# Mutating a nanobody against plethodontid modulating factor

Target, plethodontid modulating factor from Mesorhabditis belari: MKRIVSLILTFTIASEVLSIQCWYDRNNAESLSDEAEQVDCACGDHCLFTGDNLTPRSIRICGCVITESGEEHLCQHDEQSIHEAGYFKCCQGDLCNTNL

Starting nanobody (both chains numbered sequentially): QVQLQESGGGLVAAGGSLRLSCAASGNISGIISMGWYRQAPGKERELVASITSGGSTNYADSVKGRFTISRDNAKNTVYLAMASLKPEDTAVYYCAALYRRRLDDDDDEYAYANYWGQGTQVTVSS

The predicted pose of the binder on its target:
């Protein structure tokens, strides 16, 4: 009897859902605070770093958040912007949202 | 949640004119600036023109004097009037809205991000 070795099984394992990991930190403008967390994002494939030009605080969160009305995608592309009111960076890559 | 719908793209001869429109809908109260970006093949997306909710405008040097951005607040629509079009203006034009969103009940915490349209092709033939 020929022993049949299935070579196809390895391809079916790749169906795992992959989530981006982002910094979650709402306390510090320039560096991660002591309260910073690493979170697996419930949606999206970006991390967000954002803040107001009027205050030294910056916010690090997932680029997509779950609300009562569903997914809200704050990031759609890799990009960064500085505007007179505020700034942001949307980035792909685990924990990429440390700074601009 | 903001949706942006572009229209008005197409094929035009050099020296011609087009007018792009971008209508914003959804929860639009947080939009603080709207504008047009463009991306030609093999190039990075670049700002073309922007207008703030207060009416202040900004233009790329390459389009000054030829393009005019304007806003109709009643329709939540921005327009890009493009005149004296050149082959180098050929690109996909994207509408973008800079949005200021409160994250929680804390009034001190705002996120800034862009909402993007799907893009409209402008082709200027020589």
């Amino acid at each position: 009897m020929k022993r049949i070795v299935s070579l196809i099984l390895t391809f079916t394992i790749a169906s795992e859902v992959l989530s981006i990991q982002c910094w979650y930190d709402r306390n510090n403008a320039e560096s991660l605070s002591d309260e910073a967390e690493q979170v697996d994002c419930a949606c999206g494939d970006h991390c967000l770093f954002t803040g107001d030009n009027l205050t030294p605080r910056s916010i690090r969160i997932c680029g997509c958040v779950i609300t009562e009305s569903g997914e809200e995608h704050l990031c759609q592309h890799d990009e960064q912007s500085i505007h007179e009111a505020g700034y942001f960076k949307c980035c792909q890559g685990d924990l990429c949202n440390t700074n601009l | 949640q903001v949706q942006l719908q572009e229209s008005g793209g197409g094929l035009v001869a050099a020296g011609g004119s087009l007018r792009l429109s971008c209508a914003a809908s959804g929860n639009i109260s947080g939009i603080i600036s709207m504008g047009w970006y463009r991306q030609a093949p093999g190039k990075e997306r670049e700002l073309v023109a922007s207008i703030t909710s207060g009416g202040s405008t900004n233009y790329a040097d390459s389009v000054k004097g030829r393009f005019t951005i304007s806003r109709d607040n009643a329709k939540n629509t921005v327009y890009l009037a493009m005149a004296s079009l050149k082959p180098e203006d050929t690109a996909v034009y994207y509408c973008a809205a800079l949005y200021r969103r409160r994250l929680d009940d804390d009034d001190d915490e705002y996120a800034y991000a862009n909402y993007w349209g799907q893009g409209t092709q402008v082709t200027v033939s020589s």

All structures and binding effects described here were predicted, not measured.

## 1. N114F

Binder N114, in the CDR3 loop, hydrogen-bonded to target E79 and lay against E79 and F88. Adding N114F to the binder was predicted to make binding far weaker.

The variant could not be placed reliably on the target. Phenylalanine cannot donate a side-chain hydrogen bond, so it may have left the E79 carboxylate short of a partner. The starting sequence remained the working design.

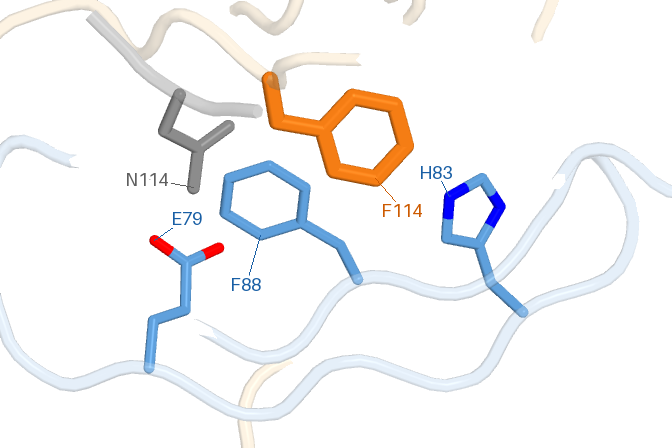
N114F near target E79, H83 and F88, with the old side chain gray, the new one orange and target residues blue. Each close-up shows one of several predicted models, with close polar atoms joined by dashes; only those that persist from model to model count as bonds in the text.

## 2. Y112S

Binder Y112, also in CDR3, rested on target G51, D52, A85, G86 and F88. It hydrogen-bonded to D52 and the A85 backbone, while its own backbone bonded to target T50. The Y112S variant probably bound far less strongly, according to the prediction.

No dependable complex emerged. Serine kept a hydroxyl but presumably lacked the reach and surface of the ring.

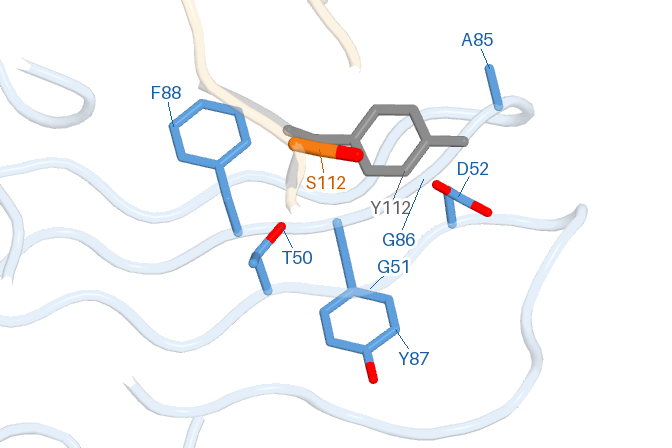
Y112S beside target T50, G51, D52, A85 and G86.

## 3. R101K and Y112R

Binder R101, in CDR3, formed a salt bridge with target E72, and binder Y112 spanned the target segments around G51 and G86. Against the target, the modelled double variant performed far worse than the working design.

Its binding mode was uncertain. Lysine preserved the positive charge, making the lost tyrosine the likelier culprit, although neither mutation was tested alone.

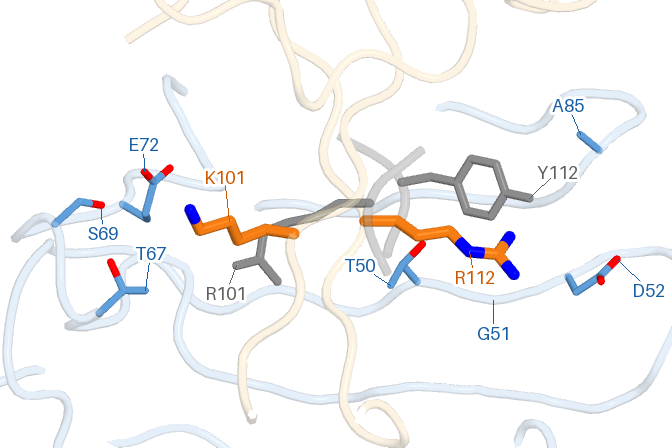
Y112R and R101K with target residues including G51, D52, E72 and A85.

## 4. A111L and Y112A

Binder A111 only grazed target L48 and T50, next to the extensive contacts of binder Y112. Together, A111L and Y112A left the nanobody a much weaker predicted binder.

There was no trustworthy arrangement to inspect. A larger neighbour apparently could not replace the tyrosine ring, and the leucine may have caused trouble of its own.

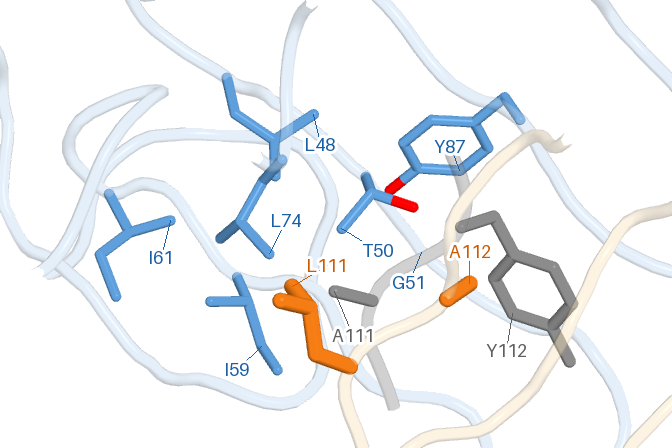
A111L and Y112A near target L48, T50, G51 and Y87.

## 5. Y115R

Binder Y115, at the end of CDR3, hydrogen-bonded to target E72. With Y115R, predicted binding went up, and this became the working design.

The arginine bonded to the backbone of target H73 and leaned on Q76. Binder Q1 also switched its hydrogen bond from the backbone of target E71 to that of H73. Despite the nearby glutamates, no new salt bridge appeared, so the benefit may have come from a long, flexible donor reaching the target backbone.

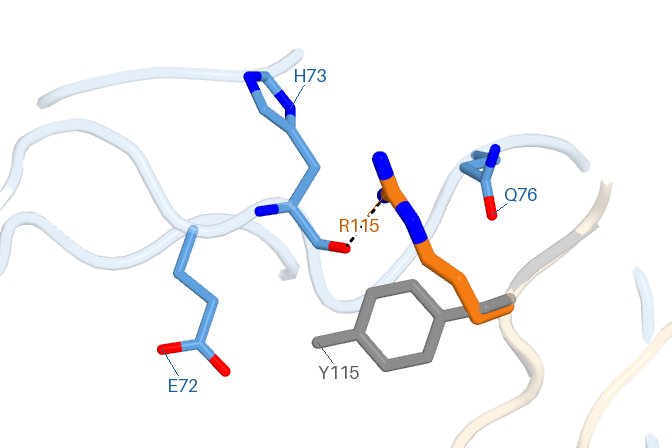
Y115R with target E72, H73 and Q76.

## 6. L98F and E109F

In the binder's CDR3, L98 sat against target H83 and F88, while E109 formed a salt bridge with target R26 and touched I59. Adding L98F and E109F was expected to make binding tighter, and both were carried forward.

Binder F98 kept the same partners, plausibly fitting those aromatic rings better. Binder F109 spread over target R26, N27, R57, S58 and I59. Meanwhile, binder L103 lost contact with target R26, and binder Y112 with target F88. This design alone could not show which mutation helped.

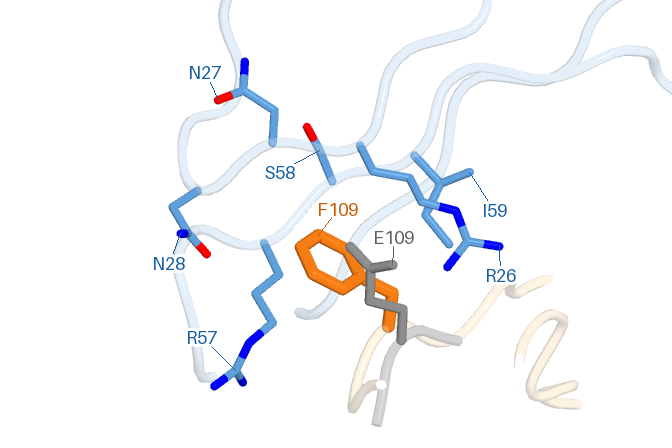
E109F among target R26, N27, R57, S58 and I59.

## 7. Y112Q

Binder Y112 still covered target G51, D52, A85 and G86, with hydrogen bonds to T50 and A85. The Y112Q variant was predicted to bind far less strongly.

Glutamine touched target T50 and G51 and hydrogen-bonded to D52, but lost A85 and G86. Binder Q1 and R115 also let go of target H73 and Q76, respectively. A polar link to D52 seemed a poor substitute for a ring spanning both segments.

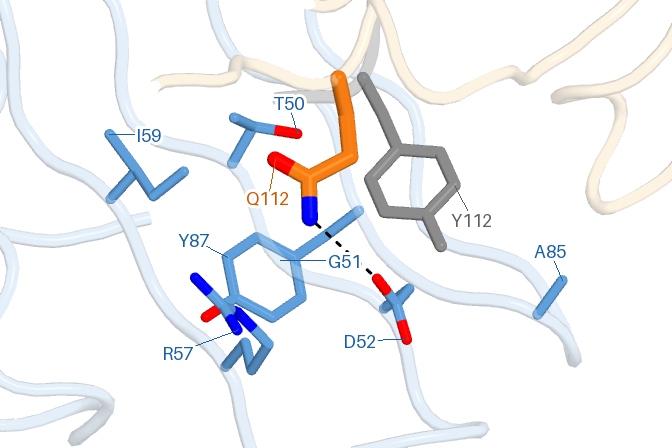
Y112Q near target T50, G51, D52 and A85.

## 8. R101N and D107T

Both CDR3 residues made salt bridges, binder R101 to target E72 and binder D107 to target R26. Against the target, the variant performed worse than the working design in the prediction.

Binder N101 merely brushed target E72 and L74, and binder T107 had no consistent partner. Losing charge pairing was a plausible cause, but the cost could not be divided between the mutations.

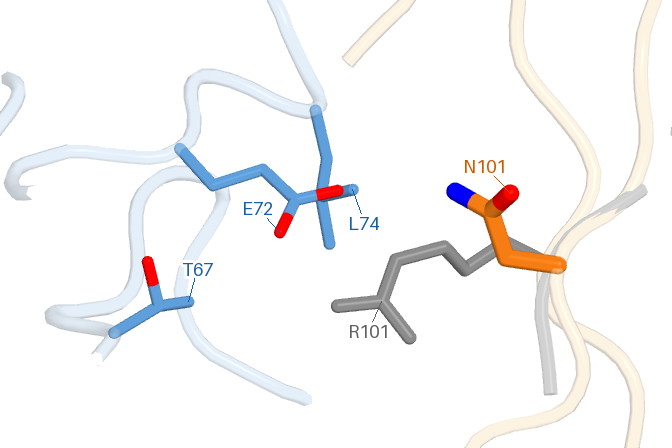
R101N with target T67, E72 and L74.

## 9. F98L and Y112D

Binder F98 contacted target H83 and F88, and binder Y112 lay over target G51, D52, A85 and G86. F98L with Y112D left a far weaker binder in the computed comparison.

No reliable placement was found. Aspartate would have put a negative charge near target D52, and both mutations removed aromatic surface, so either could have contributed.

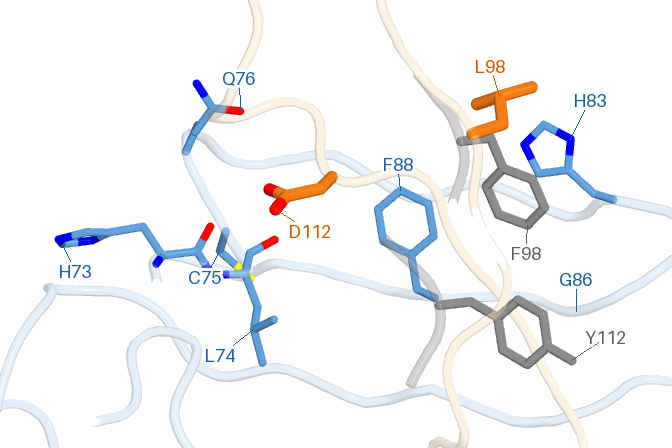
The F98L and Y112D variant laid onto the earlier design's pose, with target residues including H83, G86 and F88.

## 10. F109E

Binder F109 covered target R26, N27 and R57 through I59, and F109E restored the starting residue. Predicted binding stayed about level, and the working design kept F109.

Glutamate formed salt bridges with target R26 and R57 and still touched I59. Binder I32, F98 and L103 picked up contacts with target A85, G86 and R26, respectively. Charge pairing apparently served as well as aromatic packing here, which pointed to L98F as the main source of the gain in design 6.

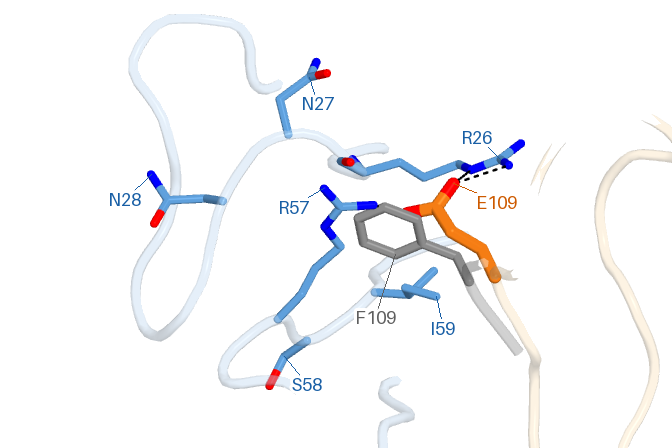
F109E facing target R26, N27, R57 and I59.

## 11. A113T and N114R

Binder A113 made only glancing contact with target L74 and F88, while binder N114 bonded to target E79 and rested on F88. Adding A113T and N114R was predicted to make binding little different, and neither was kept.

Threonine nestled against target L74 and F88 and bonded to the L74 backbone. Arginine formed a salt bridge with target E79 and a hydrogen bond with S81. Unlike phenylalanine in design 1, it gave E79 a polar partner. The cost of burying polar groups may have cancelled the added contacts.

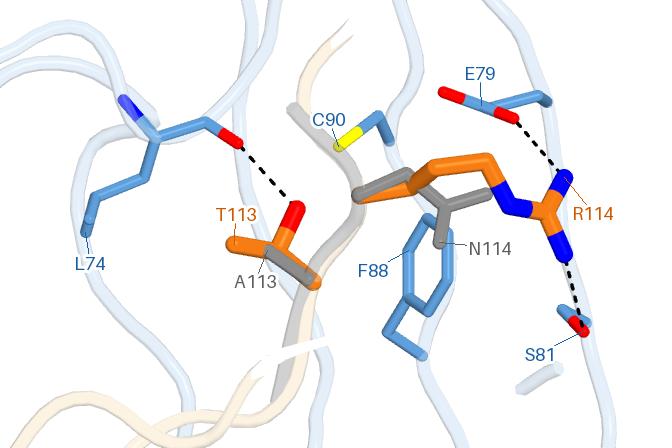
A113T and N114R with target L74, E79, S81 and F88.

## 12. Y112D

This time binder F98 stayed, and only the tyrosine lying on target G51, D52, A85 and G86 changed. By prediction, the Y112D variant probably bound far less strongly.

Again the complex was poorly defined. Y112D alone was enough for a large drop, likely through lost packing and repulsion from target D52.

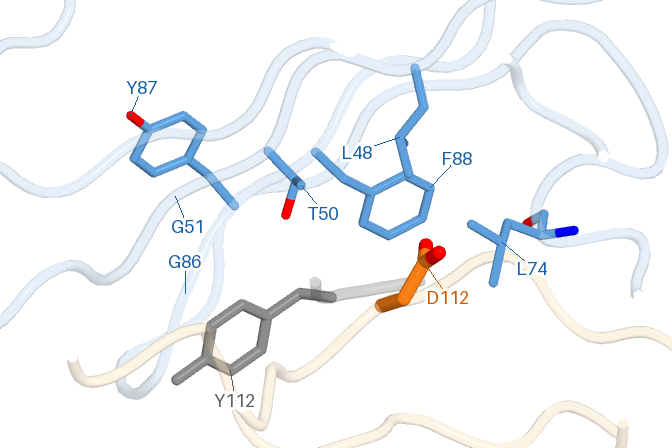
Y112D laid onto the earlier design's pose, near target T50, G51, G86 and F88.

## 13. F109Y and Y112V

Binder F109 lay on the target patch around R26 and I59, and binder Y112 bridged target G51 and G86. Against the target, the double variant was computed to perform worse than the working design.

Binder Y109 retained most of the packing and added a hydrogen bond to target N28. Binder V112 kept the backbone bond to target T50 and touched G86, Y87 and F88, but lost G51, D52 and A85, a possible reason for the decline. Binder R101 also stopped packing against target E72.

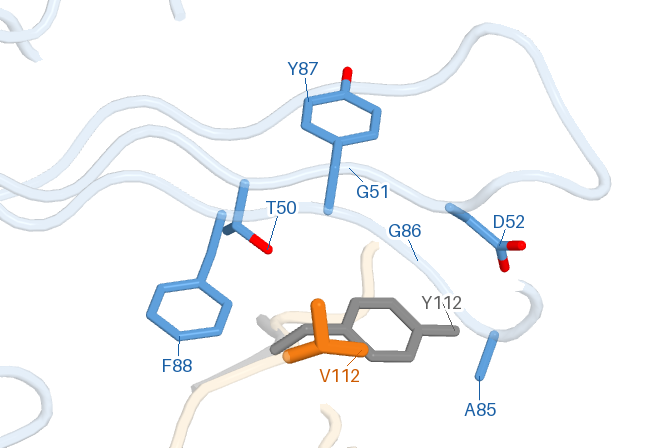
Y112V near target T50, G86, Y87 and F88.

## 14. D108Q and F109E

In CDR3, binder D108 scarcely reached target R57, while binder F109 lay against R57, R26 and their neighbours. D108Q with F109E left the nanobody an about equally good predicted binder, so the working design stood.

Binder Q108 made no lasting contact. Binder E109 paired with target R26, hydrogen-bonded to N28 and touched I59, again suggesting that this patch accepted either an acid or a ring.

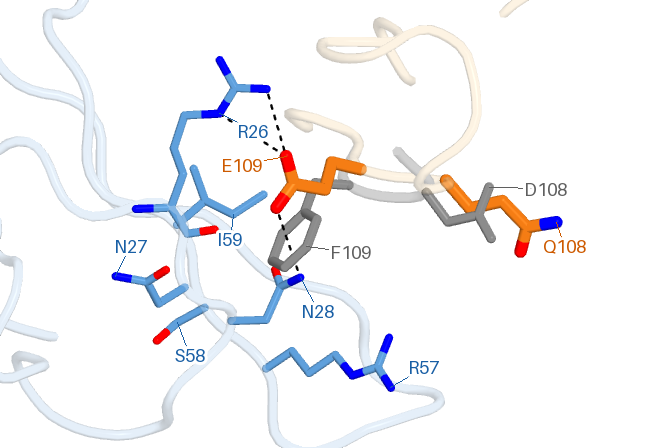
D108Q and F109E with target R26, N28, R57 and I59.

## 15. Y112V

Valine alone now replaced the binder tyrosine that covered target G51, D52, A85 and G86. With Y112V, predicted binding went down.

Valine made the same contacts as in design 13. A new salt bridge from binder R100 to target D52 and a contact from binder I32 to target A85 did not compensate. The loss was milder than with serine, glutamine or aspartate, perhaps because valine supplied hydrophobic packing and preserved the backbone bond to target T50.

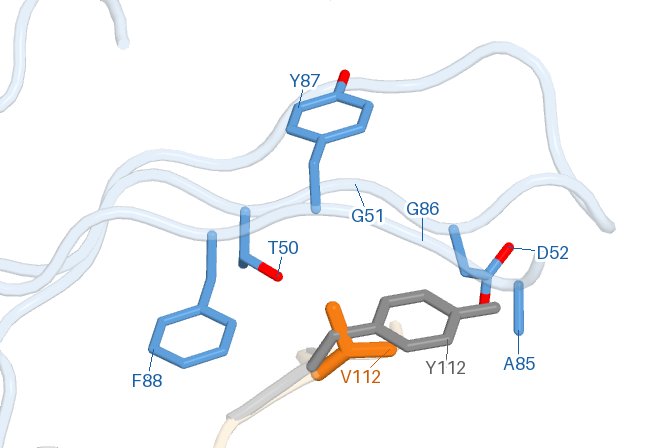
Y112V among target T50, G51, D52 and A85 through F88.

## 16. D107E

Binder D107 formed a salt bridge with target R26, and D107E lengthened the side chain by one carbon without altering its charge. Adding D107E was predicted to make binding tighter, and it joined the working design.

The glutamate itself had no stable target contact. Instead, binder F109 reached target I61, and binder Y110 packed against and hydrogen-bonded to target D52, while binder R115 lost its bond to target H73. The loop may have settled differently, but the contacts at position 107 did not explain the gain.

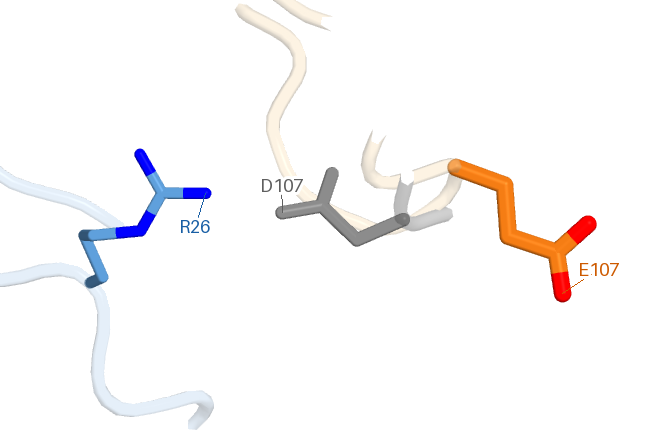
D107E with target R26.

## The final design and what the target favors

The best design carried L98F, D107E, E109F and Y115R. It was predicted to bind far better than the start, with a confidently modelled interface.

Final sequence: QVQLQESGGGLVAAGGSLRLSCAASGNISGIISMGWYRQAPGKERELVASITSGGSTNYADSVKGRFTISRDNAKNTVYLAMASLKPEDTAVYYCAAFYRRRLDDDEDFYAYANRWGQGTQVTVSS

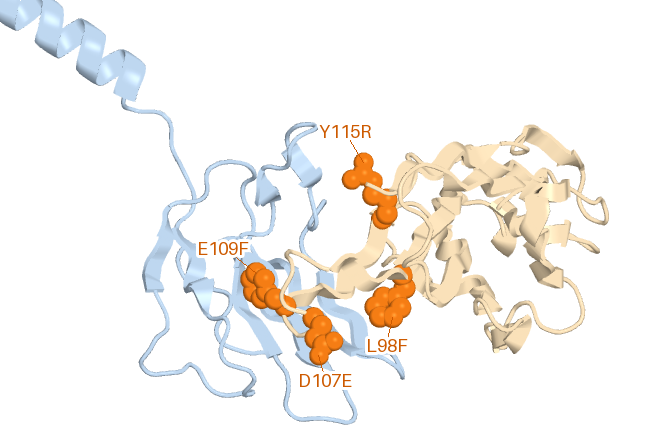
The final complex, with the target pale blue, the binder pale orange and the mutated side chains as orange spheres.

The predictions favored an interface carried by CDR3, above all by tyrosine at binder position 112, whose flat ring could lie over target G51 and G86 while it bonded to D52 and A85. They also favored phenylalanine at 98 against target H83 and F88, arginine at 115 beside target Q76, and glutamate over aspartate at 107. Binder position 109 accepted phenylalanine or glutamate, and 114 seemed to need a hydrogen-bond donor for target E79.

Salt bridges joined binder R101 to target E72, and binder D104 and D106 to target R26. The binder's framework W116 contacted target Q76, H77 and E79. None of these binder residues was mutated alone, so their importance remained an inference.

The predictions argued against replacing binder Y112, especially with a small, polar or charged residue, against phenylalanine at 114, and against removing the charges at 101 and 107 together.